The starting design is a two-helix minibinder of 68 residues, directed at a bacterial HTH cro/C1-type domain-containing protein.

Target: MAGSLGIRIRMARQRKKMTQGELAAELRVSRSAVGNWESVTGISPSSARLIAIALATEVSYEWLATGRGEPSLCEDWTPAADAELVDDPVERSLLHAFRHARSATRRMVLQMLEARATART

Starting design: SPLITEKQATRLIMELLIEFIAEADALLDYYEPYEGSKKAMKEKEESLQRLMDEYMAKMAVVDALASN

Co-folded model of the target and the binder:
Amino acid sequence: MAGSLGIRIRMARQRKKMTQGELAAELRVSRSAVGNWESVTGISPSSARLIAIALATEVSYEWLATGRGEPSLCEDWTPAADAELVDDPVERSLLHAFRHARSATRRMVLQMLEARATART
Amino acid sequence: SPLITEKQATRLIMELLIEFIAEADALLDYYEPYEGSKKAMKEKEESLQRLMDEYMAKMAVVDALASN
């Protein structure tokens, strides 16, 4: 069973072994703001803040926002032994952007795509 | 709003993902402790939210077209 949003934020932070102060520092908020997010009676972060929290703690945005699914991200992309030729300019741009992205970004994008695929069953 | 083909929706999604990647990397740069401002971070967070919303909407269209 998924917990409340505050509980999921705490779980995400603790999975990354971060203190409230460390998460606050990364997000440029006060430690008390993080405490309020995690509190039963506190104010929930905005939707935009949830994306930032998911990136910082490397969890699935869908799980964090809704409780559905699992907190774990997909395994990161690894280089293939062979190169594939891609002719379409937009597809080439996407592959180039993805391959040069930071690991946290790549994993979030992969999870966004994987979550859709599993939801269709 | 007007209907689009699955091909058109897919292309728009790829373009959204390219932009999402760029904005997410830019936000992650502000997590490093030596530079960045709260205002600049907030602008990137808001940009990511708009991109996520549009991504979800476009994927819903693709799902509807694929299930006929």

The binder's first helix lays M14, L17, I18, F20 and I21 on a largely hydrophobic target surface running from V90 to M112, while D25, D29 and E32 engage target R102. Its turn lies near target R28, and its second helix runs from target A48 to R116 and R120. All structures and outcomes here are computed, and none has been confirmed by experiment. Each candidate carries substitutions in the binder and is compared with the template, the best design so far.

## Candidate 1: I18W and M59D

Once I18W and M59D are made, the predicted interaction is about as strong as the template's. W18 covers target S93 and L94, as isoleucine does, and D59 adds a salt bridge to target R116. The binder shifts, gaining hydrophobic contacts but losing others near its turn, which may cancel any benefit.

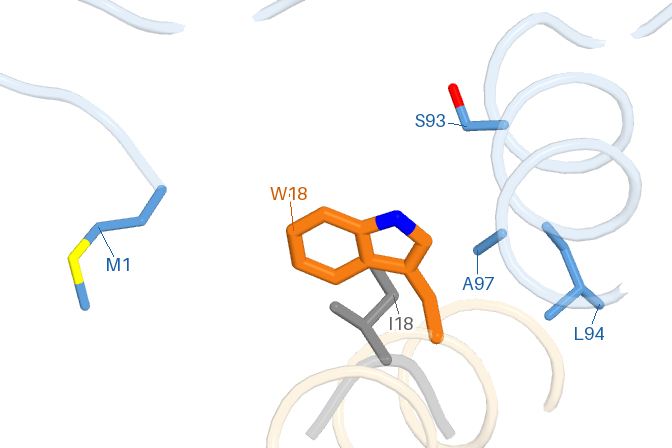
I18W near target S93, L94 and A97, with the old binder overlaid on the new pose; old side chains are gray, new ones orange and target residues blue. In every panel, a dashed line is a polar contact in that particular model; the description keeps to bonds found in a majority of the models.

## Candidate 2: F20L and D25I

With F20L and D25I in place, predicted binding falls sharply, and no reliable pose emerges. In the template, F20 rests on target M108, V109 and M112, and D25 hydrogen-bonds to target T105 and the R102 backbone. Leucine is smaller and isoleucine cannot make those bonds, so either could contribute.

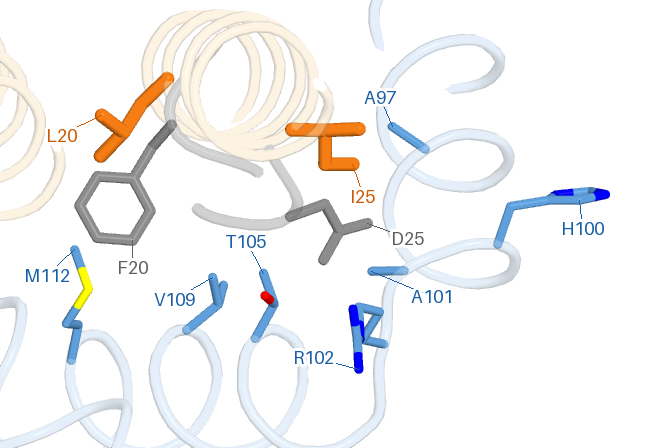
F20L and D25I overlaid on the template's pose, with target R102, T105, V109 and M112.

## Candidate 3: D25Y and D63S

Modelled binding strength for the D25Y, D63S variant seems level with the template. Y25 only grazes target R102, and S63 gives up the salt bridges to target R116 and R120. In a shifted pose, binder E6 pairs with R120 and L17 reaches target L113, possibly compensating.

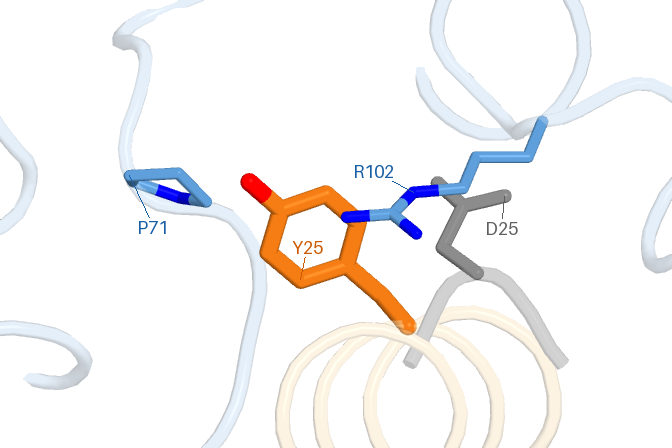
D25Y near target P71 and R102, with the old binder overlaid on the new pose.

## Candidate 4: L28E and Y31K

Swapping in L28E and Y31K is expected to leave a much weaker binder, with no dependable placement. Template L28 lies against target R102, and Y31 against target E26, L27 and A56. Charged side chains probably replace this packing poorly.

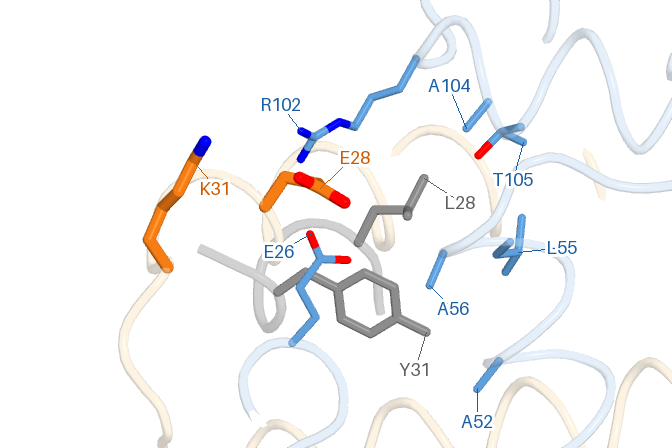
L28E and Y31K overlaid on the template's pose, with target E26, A56 and R102.

## Candidate 5: E15D and E46D

Once E15D and E46D are made, the modelled interaction is undermined. Both keep their charge and their marginal contacts, with target V90 and A48 respectively. Elsewhere, binder K38 leaves target R28 and D63 loses its salt bridge to target R120. The local contacts explain little, though aspartate generally suits helices less well than glutamate.

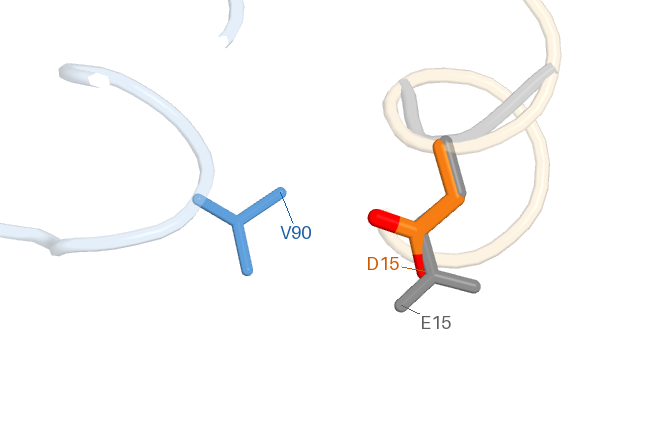
E15D beside target V90.

## Candidate 6: R11E and Y30A

With R11E and Y30A in place, computed binding drops steeply and the pose becomes uncertain. Glutamate puts like charge where R11 pairs with target D88. Y30 bonds to target R28 through its backbone, which alanine retains, so any cost of losing the ring would be indirect. Neither substitution is isolated.

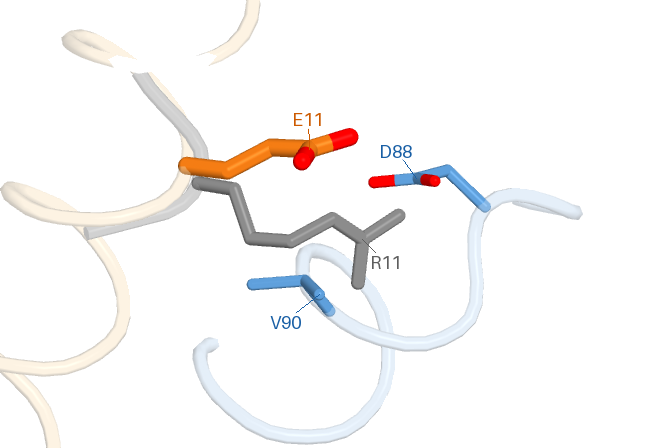
R11E with target D88 and V90.

## Candidate 7: I18V and P33Y

Predicted strength for the I18V, P33Y variant seems comparable to the template's. The shorter V18 releases target S93 but keeps L94, while Y33 merely brushes target R28 and R102. Together with I18W, this suggests that position 18 accepts hydrophobic side chains of varied size.

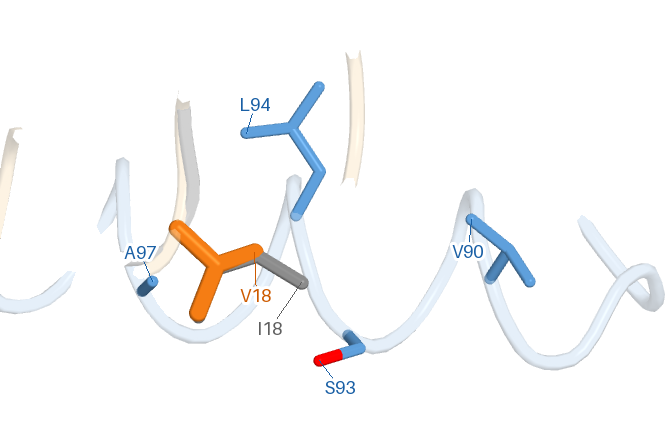
I18V among target V90, S93, L94 and A97.

## Candidate 8: R11N and P33R

Swapping in R11N and P33R is predicted to leave a roughly equal binder. N11 loses the salt bridge to target D88 and scarcely reaches V90, and R33 finds no lasting partner. The D88 pairing therefore appears dispensable.

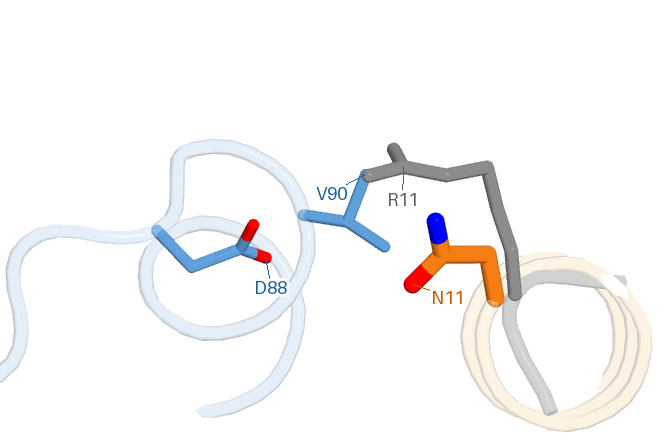
R11N with target D88 and V90.

## Candidate 9: D29F and P33L

Once D29F and P33L are made, the predicted interaction is severely undermined, leaving no trustworthy pose. Phenylalanine cannot reproduce D29's salt bridge to target R102. Since position 33 hardly contacts the target and tolerates tyrosine and arginine, D29F is the likelier cause.

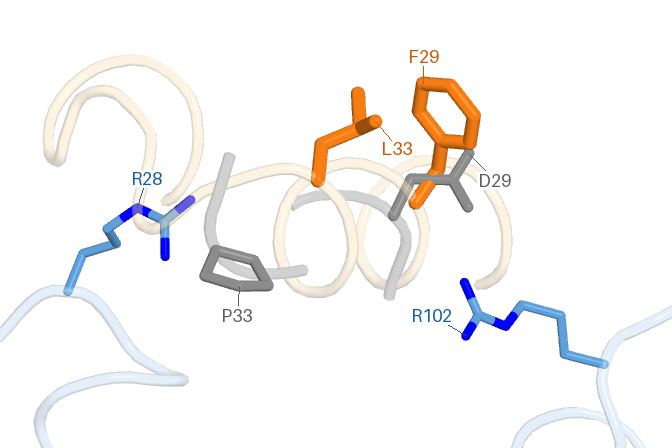
D29F and P33L overlaid on the template's pose, with target R28 and R102.

## Candidate 10: E45K and Q49M

With E45K and Q49M in place, modelled binding falls far, and the binder cannot be placed with confidence. Lysine reverses the charge that pairs with target R49, and methionine lacks the amide suited to Q49's hydrogen bond with the target A48 backbone. Either loss could unsettle the second helix.

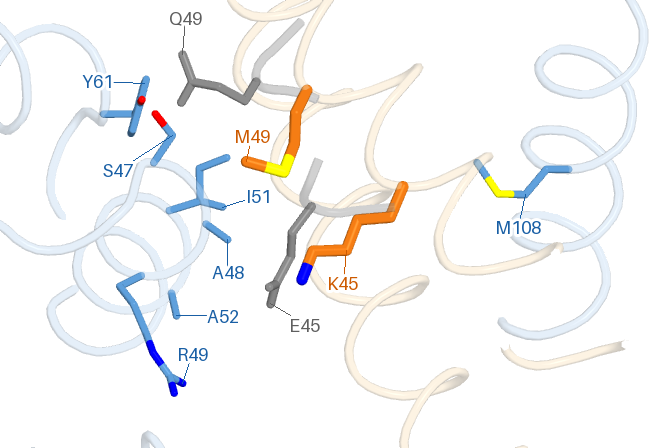
E45K and Q49M with target A48, R49, I51 and A52.

## Candidate 11: L28E and P33K

Computed strength for the L28E, P33K variant seems far below the template's, and its pose is unresolved. P33 is peripheral, whereas L28 packs against target R102. The recurrence of L28E in a large decline suggests that the nonpolar side chain matters, even beside an arginine.

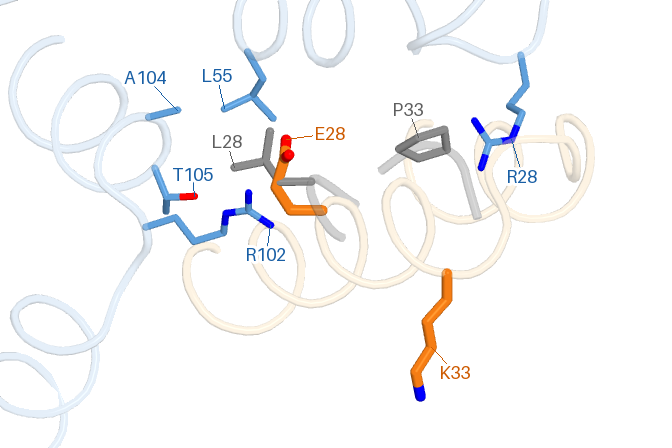
L28E and P33K overlaid on the template's pose, with target R28, R102 and T105.

## Candidate 12: M14L and M41V

Swapping in M14L and M41V is expected to leave a weaker binder. L14 keeps target V90 but loses E91 and L94, while V41 no longer holds target L27 and R28. The branched replacements apparently lack methionine's reach.

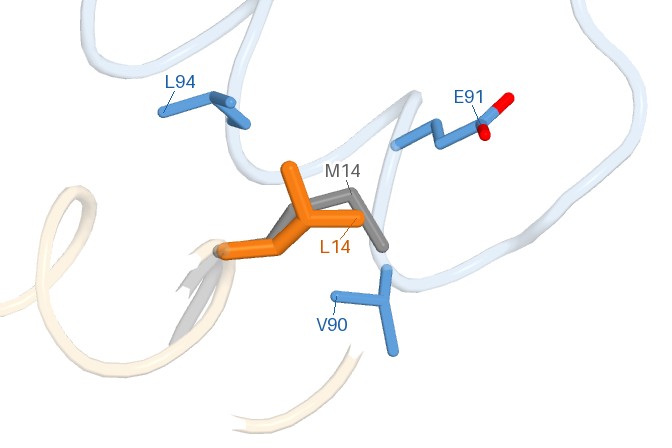
M14L with target V90, E91 and L94.

## Candidate 13: E46A and D63W

Once E46A and D63W are made, the predicted interaction is strengthened, and this candidate becomes the template. A46 drops a faint contact with target A48, and W63 trades its salt bridges for packing on target R116. The pose shifts: contacts near the turn are lost, while binder I21 gains target V109, and L48 and M52 gain target M108. This added hydrophobic packing may underlie the improvement.

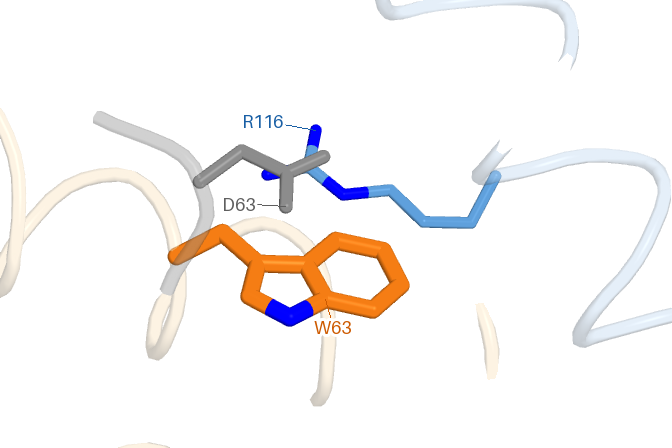
D63W beside target R116, with the old binder overlaid on the new pose.

## Candidate 14: F20V and L28E

With F20V and L28E in place, predicted binding falls. V20 retains only target M112, losing M108 and V109, and E28 stays on target R102 but leaves A104. Binder L48 also comes off target M108. Both substitutions remove nonpolar surface, a plausible cost here and in the earlier candidates at these positions.

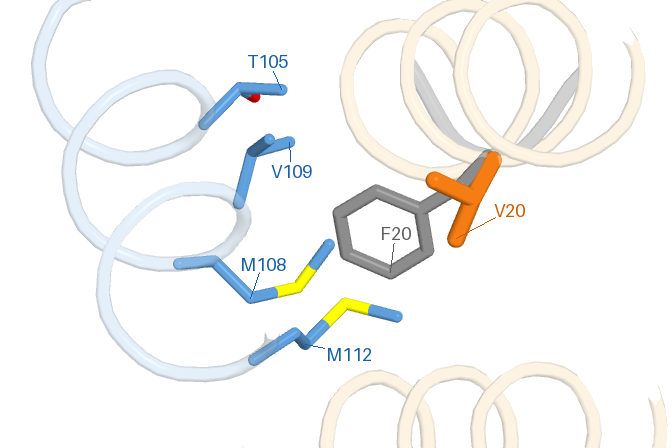
F20V with target T105, M108, V109 and M112.

## Candidate 15: P2N and A24M

Modelled strength for the P2N, A24M variant seems lower than the template's. Position 2 has no sustained target contact in either form. M24 extends beyond target T105 to M108, while binder L48 loses M108, suggesting that the larger side chain displaces existing packing.

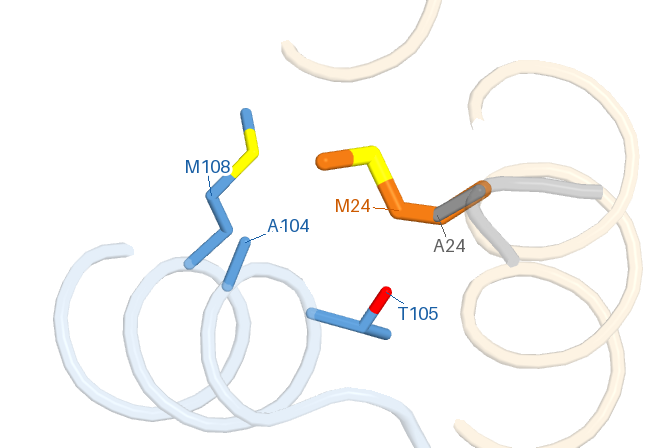
A24M with target A104, T105 and M108.

## Candidate 16: M52I and W63D

Swapping in M52I and W63D is predicted to leave a stronger binder, which becomes the template and keeps A46. I52 stays on target M108 and M112 but releases Q111, and binder M56 gains target A115. The restored D63 again forms salt bridges with target R116 and R120. Compact packing and charge pairing may both help, but their shares cannot be separated.

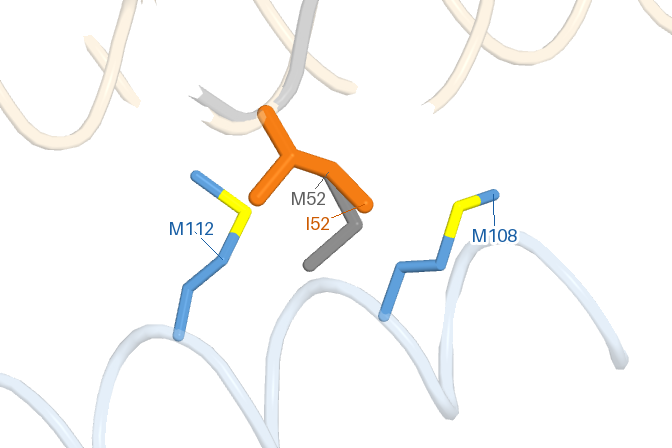
M52I beside target M108 and M112, with the old binder overlaid on the new pose.

## Candidate 17: L12Y and E19Y

Once L12Y and E19Y are made, the computed interaction is largely preserved. Y12 gives up leucine's packing on target I51 and L55, and Y19 skims target Y61 and E62, where glutamate has no stable contact. Both positions appear secondary.

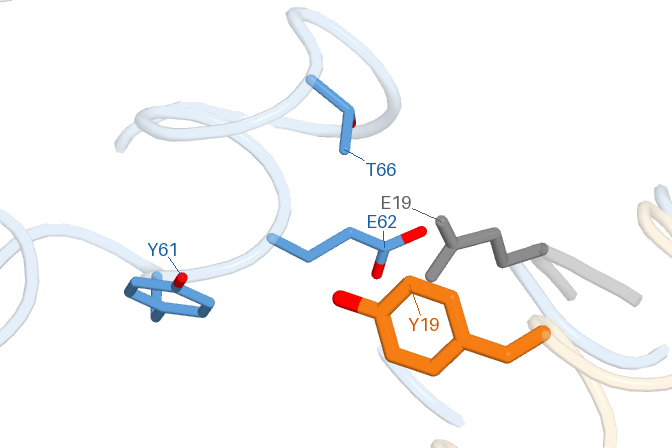
E19Y near target Y61, E62 and T66.

## Candidate 18: A24M and D63E

With A24M and D63E in place, expected binding declines. E63 keeps the salt bridges to target R116 and R120. M24 spreads onto target A104 and M108, and binder L48 again loses M108, while M56 and M59 lose target A115 and R116 respectively. The repeated pattern points to crowding at position 24, without clearing D63E.

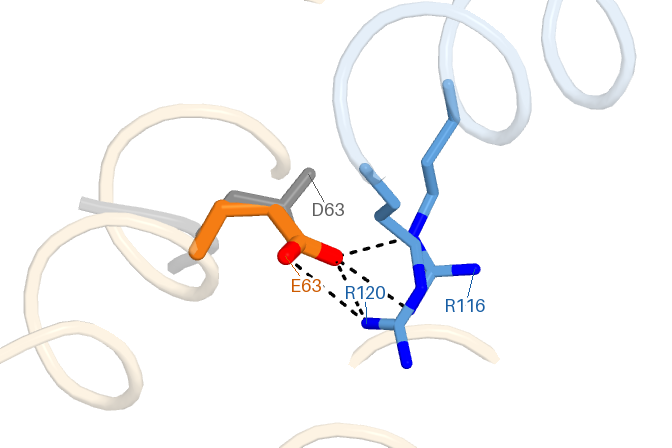
D63E with target R116 and R120.

## Candidate 19: R11E and L17V

Predicted strength for the R11E, L17V variant seems level with the template. R11 here only packs on target V90, and E11 is tolerated despite lying near target D88. The decline in candidate 6 may therefore reflect Y30A or the earlier pose. V17 keeps target L94 and exchanges L113 for V109, staying on hydrophobic surface.

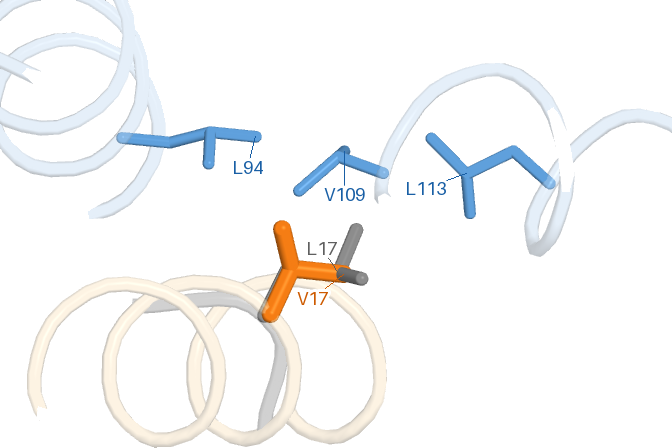
L17V among target L94, V109 and L113.

## The final design

The best design is candidate 16, which differs from the start by E46A and M52I. It is predicted to bind far better than the starting design, with a confidently modelled interface.

Final design: SPLITEKQATRLIMELLIEFIAEADALLDYYEPYEGSKKAMKEKEASLQRLIDEYMAKMAVVDALASN

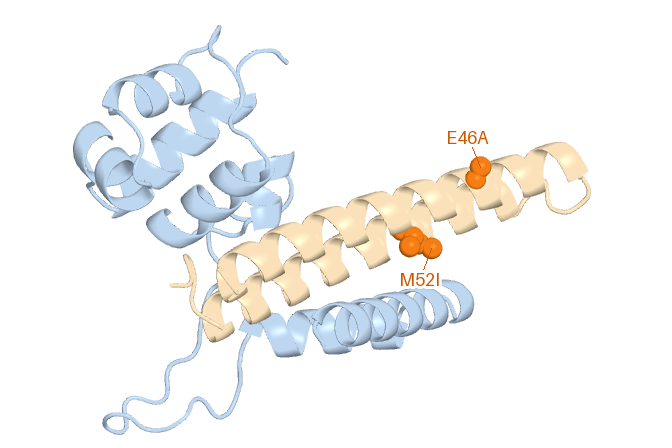
The final complex, with the target pale blue, the binder pale orange and side chains that differ from the start as orange spheres.

## What the target wants

The predictions favor a hydrophobic first-helix face, with binder M14, L17, I18, F20 and I21 covering the target from V90 to L113. Long methionine at 14 and large phenylalanine at 20 appear preferable, while 17 and 18 tolerate valine. On the second helix, nonpolar L48, I52, M56 and M59 cover target M108, M112, A115 and R116.

Acidic side chains suit the flanking target arginines: binder D25, D29 and E32 at R102, and D63 at R116 and R120, although 25 and 63 can vary when the pose shifts. Because substitutions come in pairs, individual preferences remain inferences. The predictions favor keeping 24 small and 46 as alanine, and avoiding glutamate at 28, smaller side chains at 20 and loss of the acid at 29.